Reading the interface between a minibinder and Vibrio NifW

The target is the nitrogenase-stabilizing/protective protein NifW from Vibrio: MDHIDPEEFLEDLEELSTAEAFLDYFDIDYEPELVERKHIQLLRLFQKLLSSQPARLSEYRYYHQTLSIAYRQLALGREPAFDSHGCQSCHSTECGSLTVVEEERP

The starting design is a 69-residue minibinder: MTKEEGIREIRAFTRAKGPEITFSDFNMRLLDIYRRLVGSDEDFKEVIAAGNAVLAEIVAALEAAAANS

The site centers on the target's helical stretch from His39 to Ser52, flanked by loops around Ser17 and Pro54. From the binder's second helix, Phe23 sits in a largely hydrophobic pocket formed by target Ala19, Phe22, His39, Leu42, Leu43 and Phe46. The binder's third helix runs along the target from Pro54 to Ile40.

All structures and outcomes here are computed, not measured, so read every effect on binding as a prediction. Each variant adds mutations to the baseline, meaning the best-ranked binder so far.

Putting isoleucine in place of Phe23 is predicted to loosen the hold on the target. The variant has no reliable pose, so its contacts can't be read. A branched aliphatic side chain may be a poor match for the space the flat ring fills.

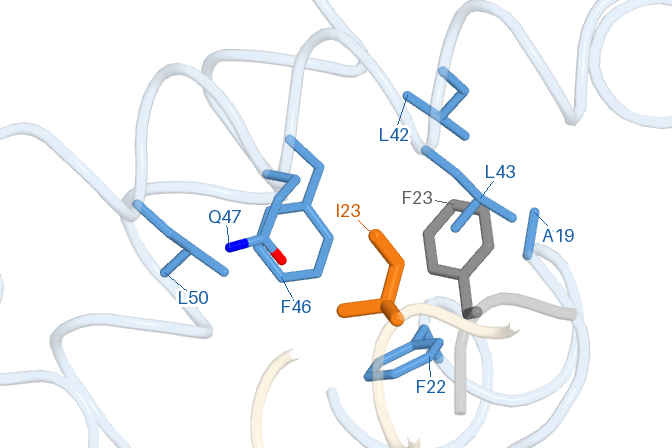
Isoleucine (orange) in place of Phe23 (gray), with target residues in blue, including Phe22, Leu43 and Phe46. In every panel, a dashed line is a polar contact in that particular model; only those that persist from model to model count as bonds in the text.

The variant with alanine in place of Phe23 performs far worse than the baseline in the predictions. Again no convincing binding mode emerges. A lone methyl group presumably leaves most of the pocket empty.

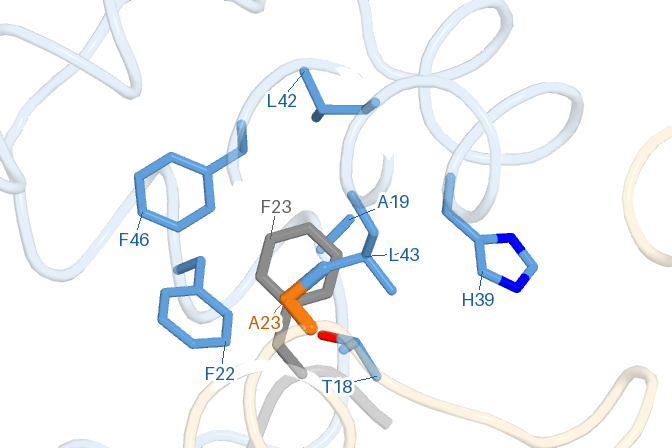
Alanine in place of Phe23, beside target Ala19, Phe22, Leu42 and Phe46.

Arginine in place of Lys45 seems to help predicted binding, and this variant becomes the baseline. Lysine simply rests against target Ser51 and Ser52, whereas arginine hydrogen-bonds to the backbone of both and still touches Ser51. Its guanidinium group is a good donor to backbone carbonyls, which plausibly outweighs the lost contact between binder Met28 and target Leu13.

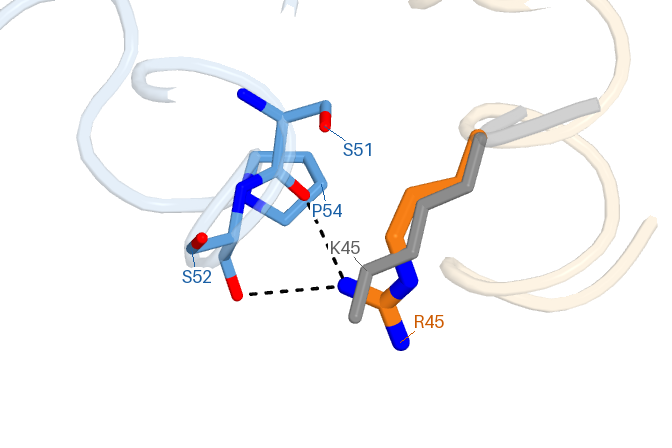
Arginine in place of Lys45, with target Ser51, Ser52 and Pro54.

For asparagine in place of Asp41, the call is that computed binding is down. Both side chains lie against target Pro54, so the contacts don't explain the drop. The shapes are similar, which makes the missing negative charge a possible cause.

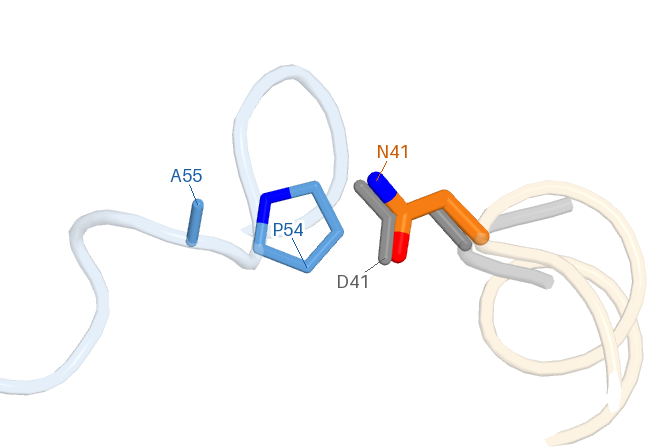
Asparagine in place of Asp41, near target Pro54 and Ala55.

With tyrosine in place of Arg35, modeled binding is weaker than the baseline's. Arginine only grazes target Leu10, and tyrosine only grazes target Ser58, while binder Met28 regains target Leu13. Nothing in these peripheral changes clearly accounts for the loss.

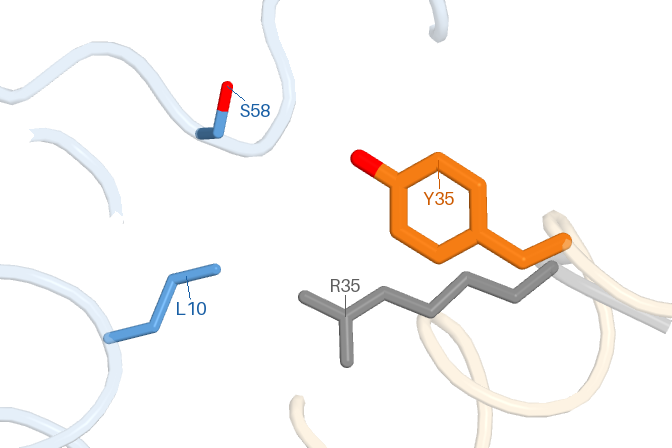
Tyrosine in place of Arg35, with target Leu10 and Ser58.

Should the binder take threonine in place of Asp41 and aspartate in place of Asn52, it is expected to hold the target about as tightly, so neither mutation is kept. Threonine still meets target Pro54. Asn52 hydrogen-bonds to and lies against target Arg44; aspartate trades this for a salt bridge to that arginine and a contact with target Phe82. Binder Arg45 also stops leaning on target Ser51. The mutations may each be neutral, or they may cancel.

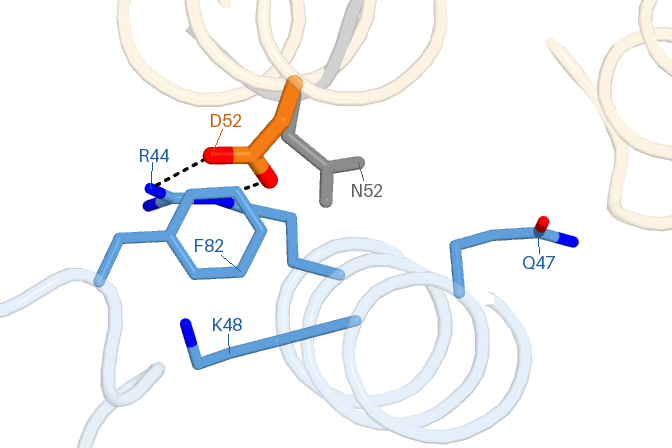
Aspartate in place of Asn52, with target Arg44, Gln47, Lys48 and Phe82.

Against the target, the variant with leucine in place of Phe23 is predicted to perform far worse than the baseline. There, Phe23 makes a main-chain hydrogen bond with target Ser17 and nestles among target Thr18, Ala19, Phe22, Leu42, Leu43 and Phe46. The leucine variant can't be placed with confidence, suggesting that hydrophobicity alone doesn't satisfy this pocket.

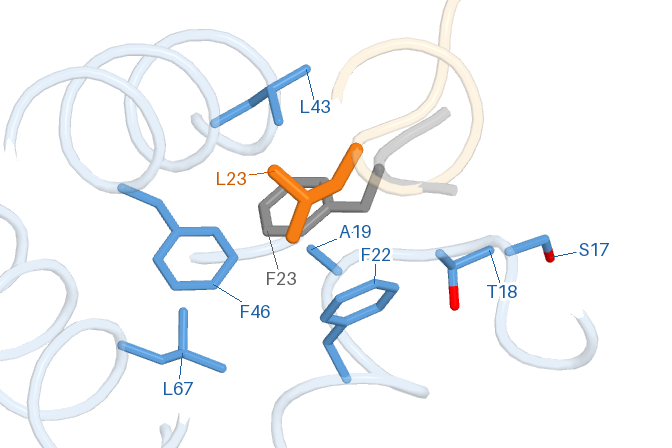
Leucine in place of Phe23, laid onto the earlier design's pose near target Ser17, Phe22, Leu43 and Phe46.

Serine in place of Ile48 appears to help modeled binding, and it joins Arg45 in the baseline. Isoleucine presses against target Gln47 and Ser51, while serine hydrogen-bonds to Ser51. Binder Met28, Leu31 and Phe44 pick up contacts with target Leu13, Leu10 and Ser51, respectively, although binder Asn27 no longer rests on target Tyr63. The benefit could come from the hydrogen bond or from having less bulk against this polar patch.

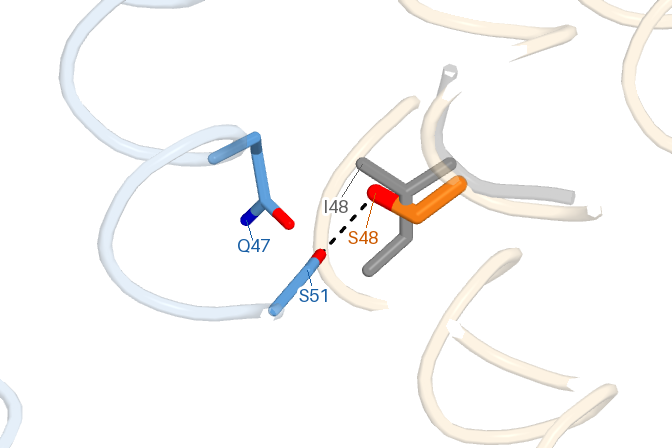
Serine in place of Ile48, facing target Gln47 and Ser51.

The call for tryptophan in place of Phe23 is that predicted binding is down. The larger ring keeps target Phe22, Leu43 and Phe46, reaches Gln47, Leu50 and Tyr63, and hydrogen-bonds to the Leu43 backbone. However, the pose shifts, and the bond to target Ser17 goes, along with the contacts to Thr18, Ala19 and Leu42. The indole is probably too big to sit where phenylalanine does.

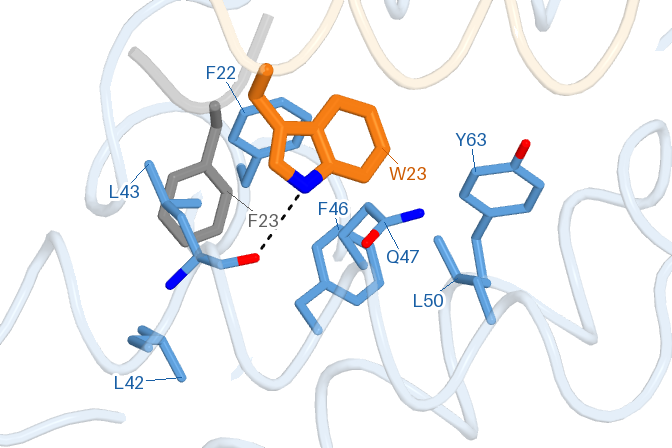
Tryptophan in place of Phe23, among target Phe22, Leu43, Phe46, Leu50 and Tyr63.

With tryptophan in place of Phe26 and tyrosine in place of Leu55, computed binding is weaker than the baseline's. Position 26 keeps target Gln47 and position 55 keeps target Ile40 and Arg44, but both lose target Leu43. New contacts from binder Ser24 to target Glu14 and binder Leu30 to target Gln47 don't compensate. Losing Leu43 may be the cost, though the mutations can't be judged separately here.

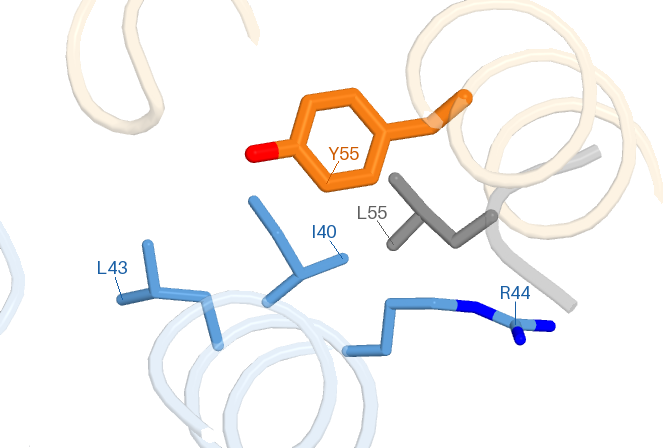
Tyrosine in place of Leu55, with target Ile40, Leu43 and Arg44.

Should isoleucine go in place of Phe23 on the present baseline, the target is expected to be held far more weakly. Phenylalanine's pocket contacts and its bond to target Ser17 give way to an uncertain pose. Binder Arg45 and Ser48 evidently can't make up for the missing ring.

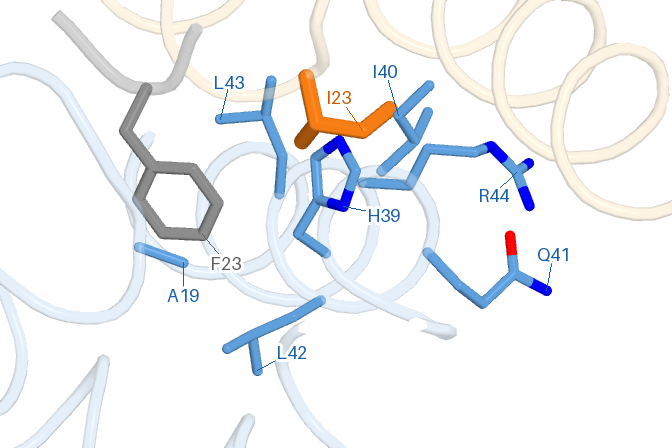
Isoleucine in place of Phe23, laid onto the earlier design's pose near target Ala19, His39, Leu42 and Leu43.

The variant with arginine in place of Asn27 and valine in place of Arg45 is predicted to perform worse than the baseline. Arg27 keeps the hydrogen bond to target Gln47 and lies along Gln47, Leu50 and Tyr63. Val45 touches target Pro54, but its side chain can't bond to the backbone of target Ser51 and Ser52. Binder Asn52 and Ile58 gain contacts with target Gln47 and Ile40, respectively, while binder Phe44 loses target Ser51. The lost backbone bonds are a reasonable suspect, but neither mutation is tested alone.

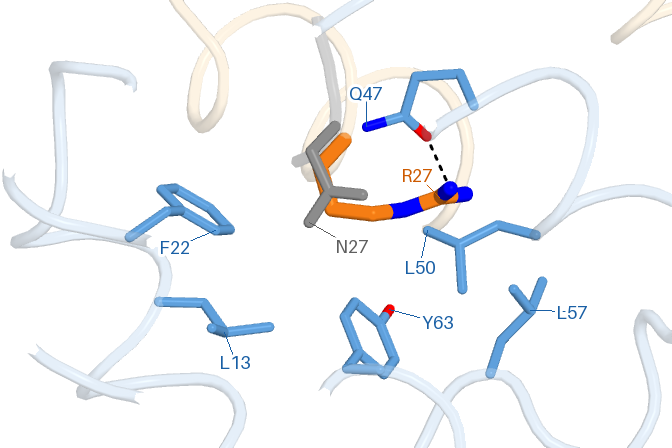
Arginine in place of Asn27, near target Gln47, Leu50 and Tyr63.

Leucine in place of Asp41 seems to hurt predicted binding badly. It touches target Pro54 just as aspartate does, so the contacts again offer no explanation. Given the asparagine result, charge may matter, though threonine is tolerated when aspartate arrives at binder position 52.

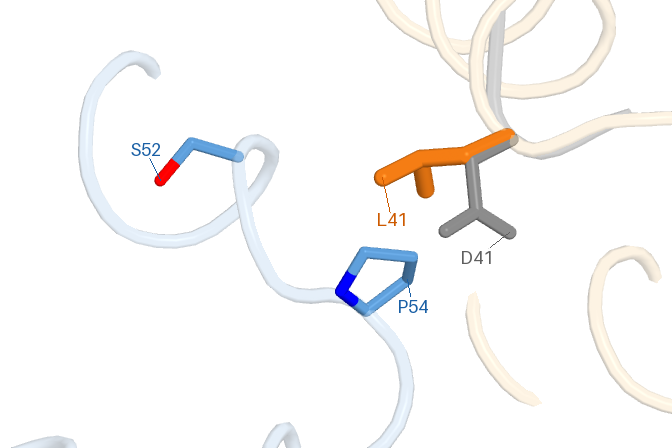
Leucine in place of Asp41, with the old binder laid onto the new pose beside target Ser52 and Pro54.

For serine in place of Thr22 together with glutamate in place of Val59, computed binding is flat, and the baseline stays. Thr22 only brushes target Ser17 and Leu43, whereas serine settles against Ser17, and binder Ser24 adds a contact with target Glu14. Glutamate keeps valine's contact with target Ile40, adds Gln41 and forms a salt bridge with Arg44. Surface salt bridges often gain little because water already solvates both charges, which may apply here.

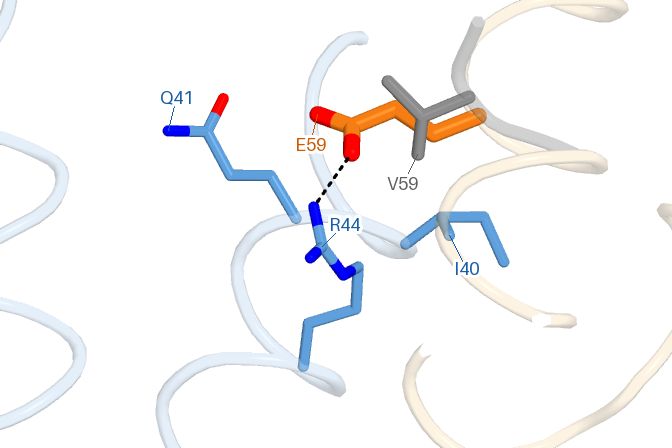
Glutamate in place of Val59, with target Ile40, Gln41 and Arg44.

With isoleucine in place of Tyr34, predicted binding is far weaker than the baseline's. Either residue contacts target Pro54, but binder Arg45 loses its hydrogen bond to the backbone of target Ser52. Aromatic rings stack well on proline, so tyrosine may help position this end of the interface.

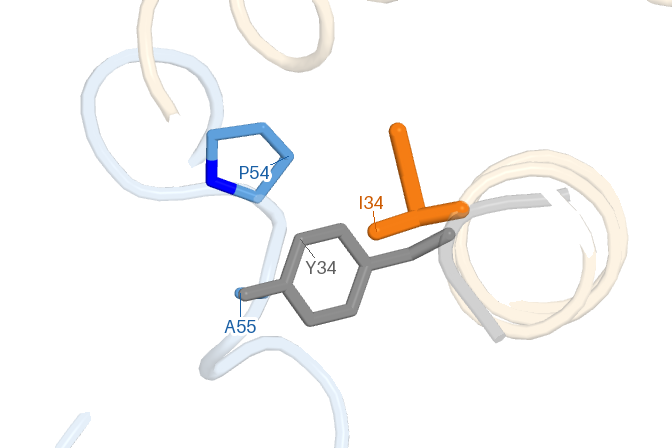
Isoleucine in place of Tyr34, with the old binder laid onto the new pose beside target Pro54 and Ala55.

Adopting tyrosine in place of Phe44 and valine in place of Ser48 is predicted to tighten the hold on the target, and both enter the baseline. Tyrosine keeps phenylalanine's contacts with target Ser51, Pro54 and Leu57. Valine exchanges serine's hydrogen bond for packing against target Gln47 and Ser51. Binder Asn27 and Leu30 now rest on target Tyr63 and Gln47, respectively, while binder Leu31 and Arg45 lose their packing against target Leu10 and Ser52. Valine, like serine, is smaller than the original isoleucine, which may suit this spot, but the credit belongs to the pair.

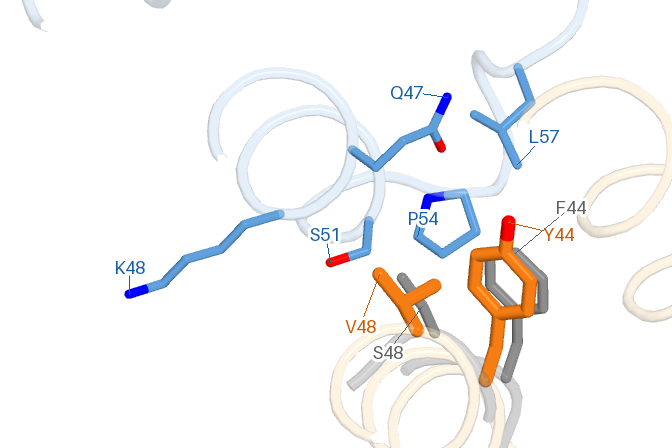
Tyrosine in place of Phe44 and valine in place of Ser48, with target Gln47, Ser51, Pro54 and Leu57.

The variant with only tyrosine in place of Leu55 performs far worse than the baseline in the predictions. Leucine covers target Ile40, Leu43 and Arg44, while tyrosine finds no lasting contact. Binder Phe23 also loses target Ser17, Thr18 and Ala19 and picks up Gln47. Added contacts from binder Ser24 and Leu31 to target Glu14 and Leu10 don't offset this. The bulkier ring seems to fit poorly enough to disturb the pocket as well.

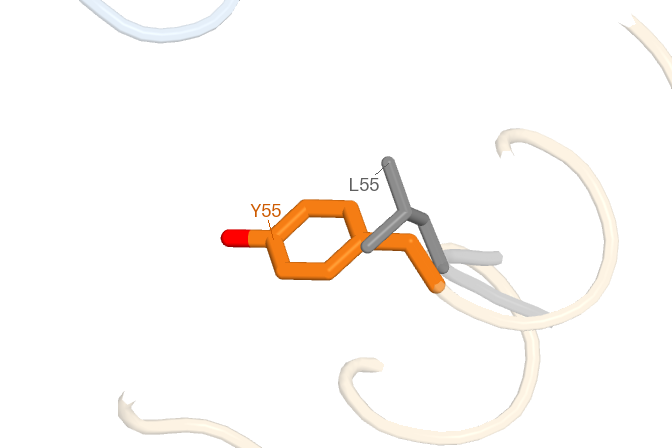
Tyrosine in place of Leu55, with the old binder laid onto the new pose and no target residue near enough to draw.

Leucine in place of Asn27 appears to hurt modeled binding severely. Asparagine hydrogen-bonds to target Gln47 and Tyr63, which leucine's side chain can't do; it lies against target Leu43 and Gln47 instead. The pose shifts, and binder Phe23 loses target Ser17, Thr18 and Ala19 while gaining Arg44. Binder Ser24 now bonds to the backbone of target Ser17, and binder Met28 meets target Phe22. The amide's hydrogen bonds probably help keep the helix in register.

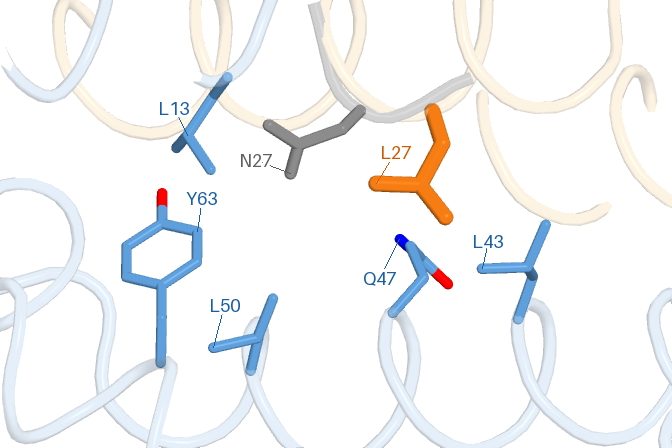
Leucine in place of Asn27, with target Leu43, Gln47 and Tyr63.

The best design overall has tyrosine in place of Phe44, arginine in place of Lys45 and valine in place of Ile48. It ranks far above the start in predicted binding, and its interface is modeled with confidence.

Its sequence is: MTKEEGIREIRAFTRAKGPEITFSDFNMRLLDIYRRLVGSDEDYREVVAAGNAVLAEIVAALEAAAANS

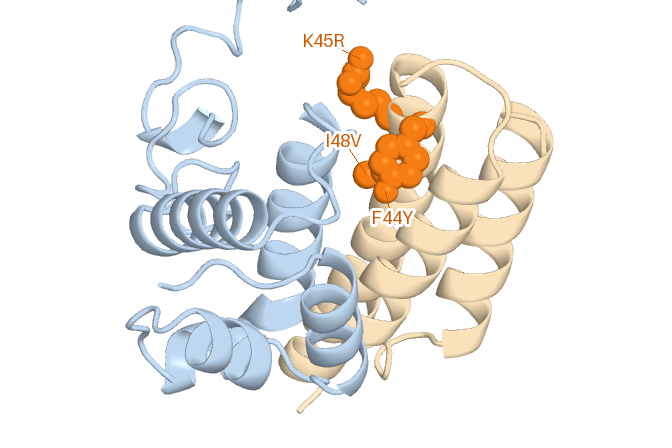
The whole final complex, with the target pale blue, the binder pale orange, and the side chains of binder Tyr44, Arg45 and Val48 as orange spheres.

For this target, the predictions favor phenylalanine at binder position 23, in the pocket around target Phe22, Leu43 and Phe46; alanine, isoleucine, leucine and tryptophan all fall short. They also favor a hydrogen-bonding asparagine at 27 facing target Gln47 and Tyr63, and leucine at 55 over target Ile40 and Leu43. Toward the target's Pro54 loop, they favor tyrosine at binder position 34, aspartate at 41, and arginine at 45 to bond with the target backbone. Position 48 seems to prefer something smaller than isoleucine, with valine alongside Tyr44 ranking highest. The predictions argue against leucine at 27 or 41, asparagine at 41, isoleucine at 34 and tyrosine at 35 or 55, and they show no net gain for the variants that add a salt bridge to target Arg44.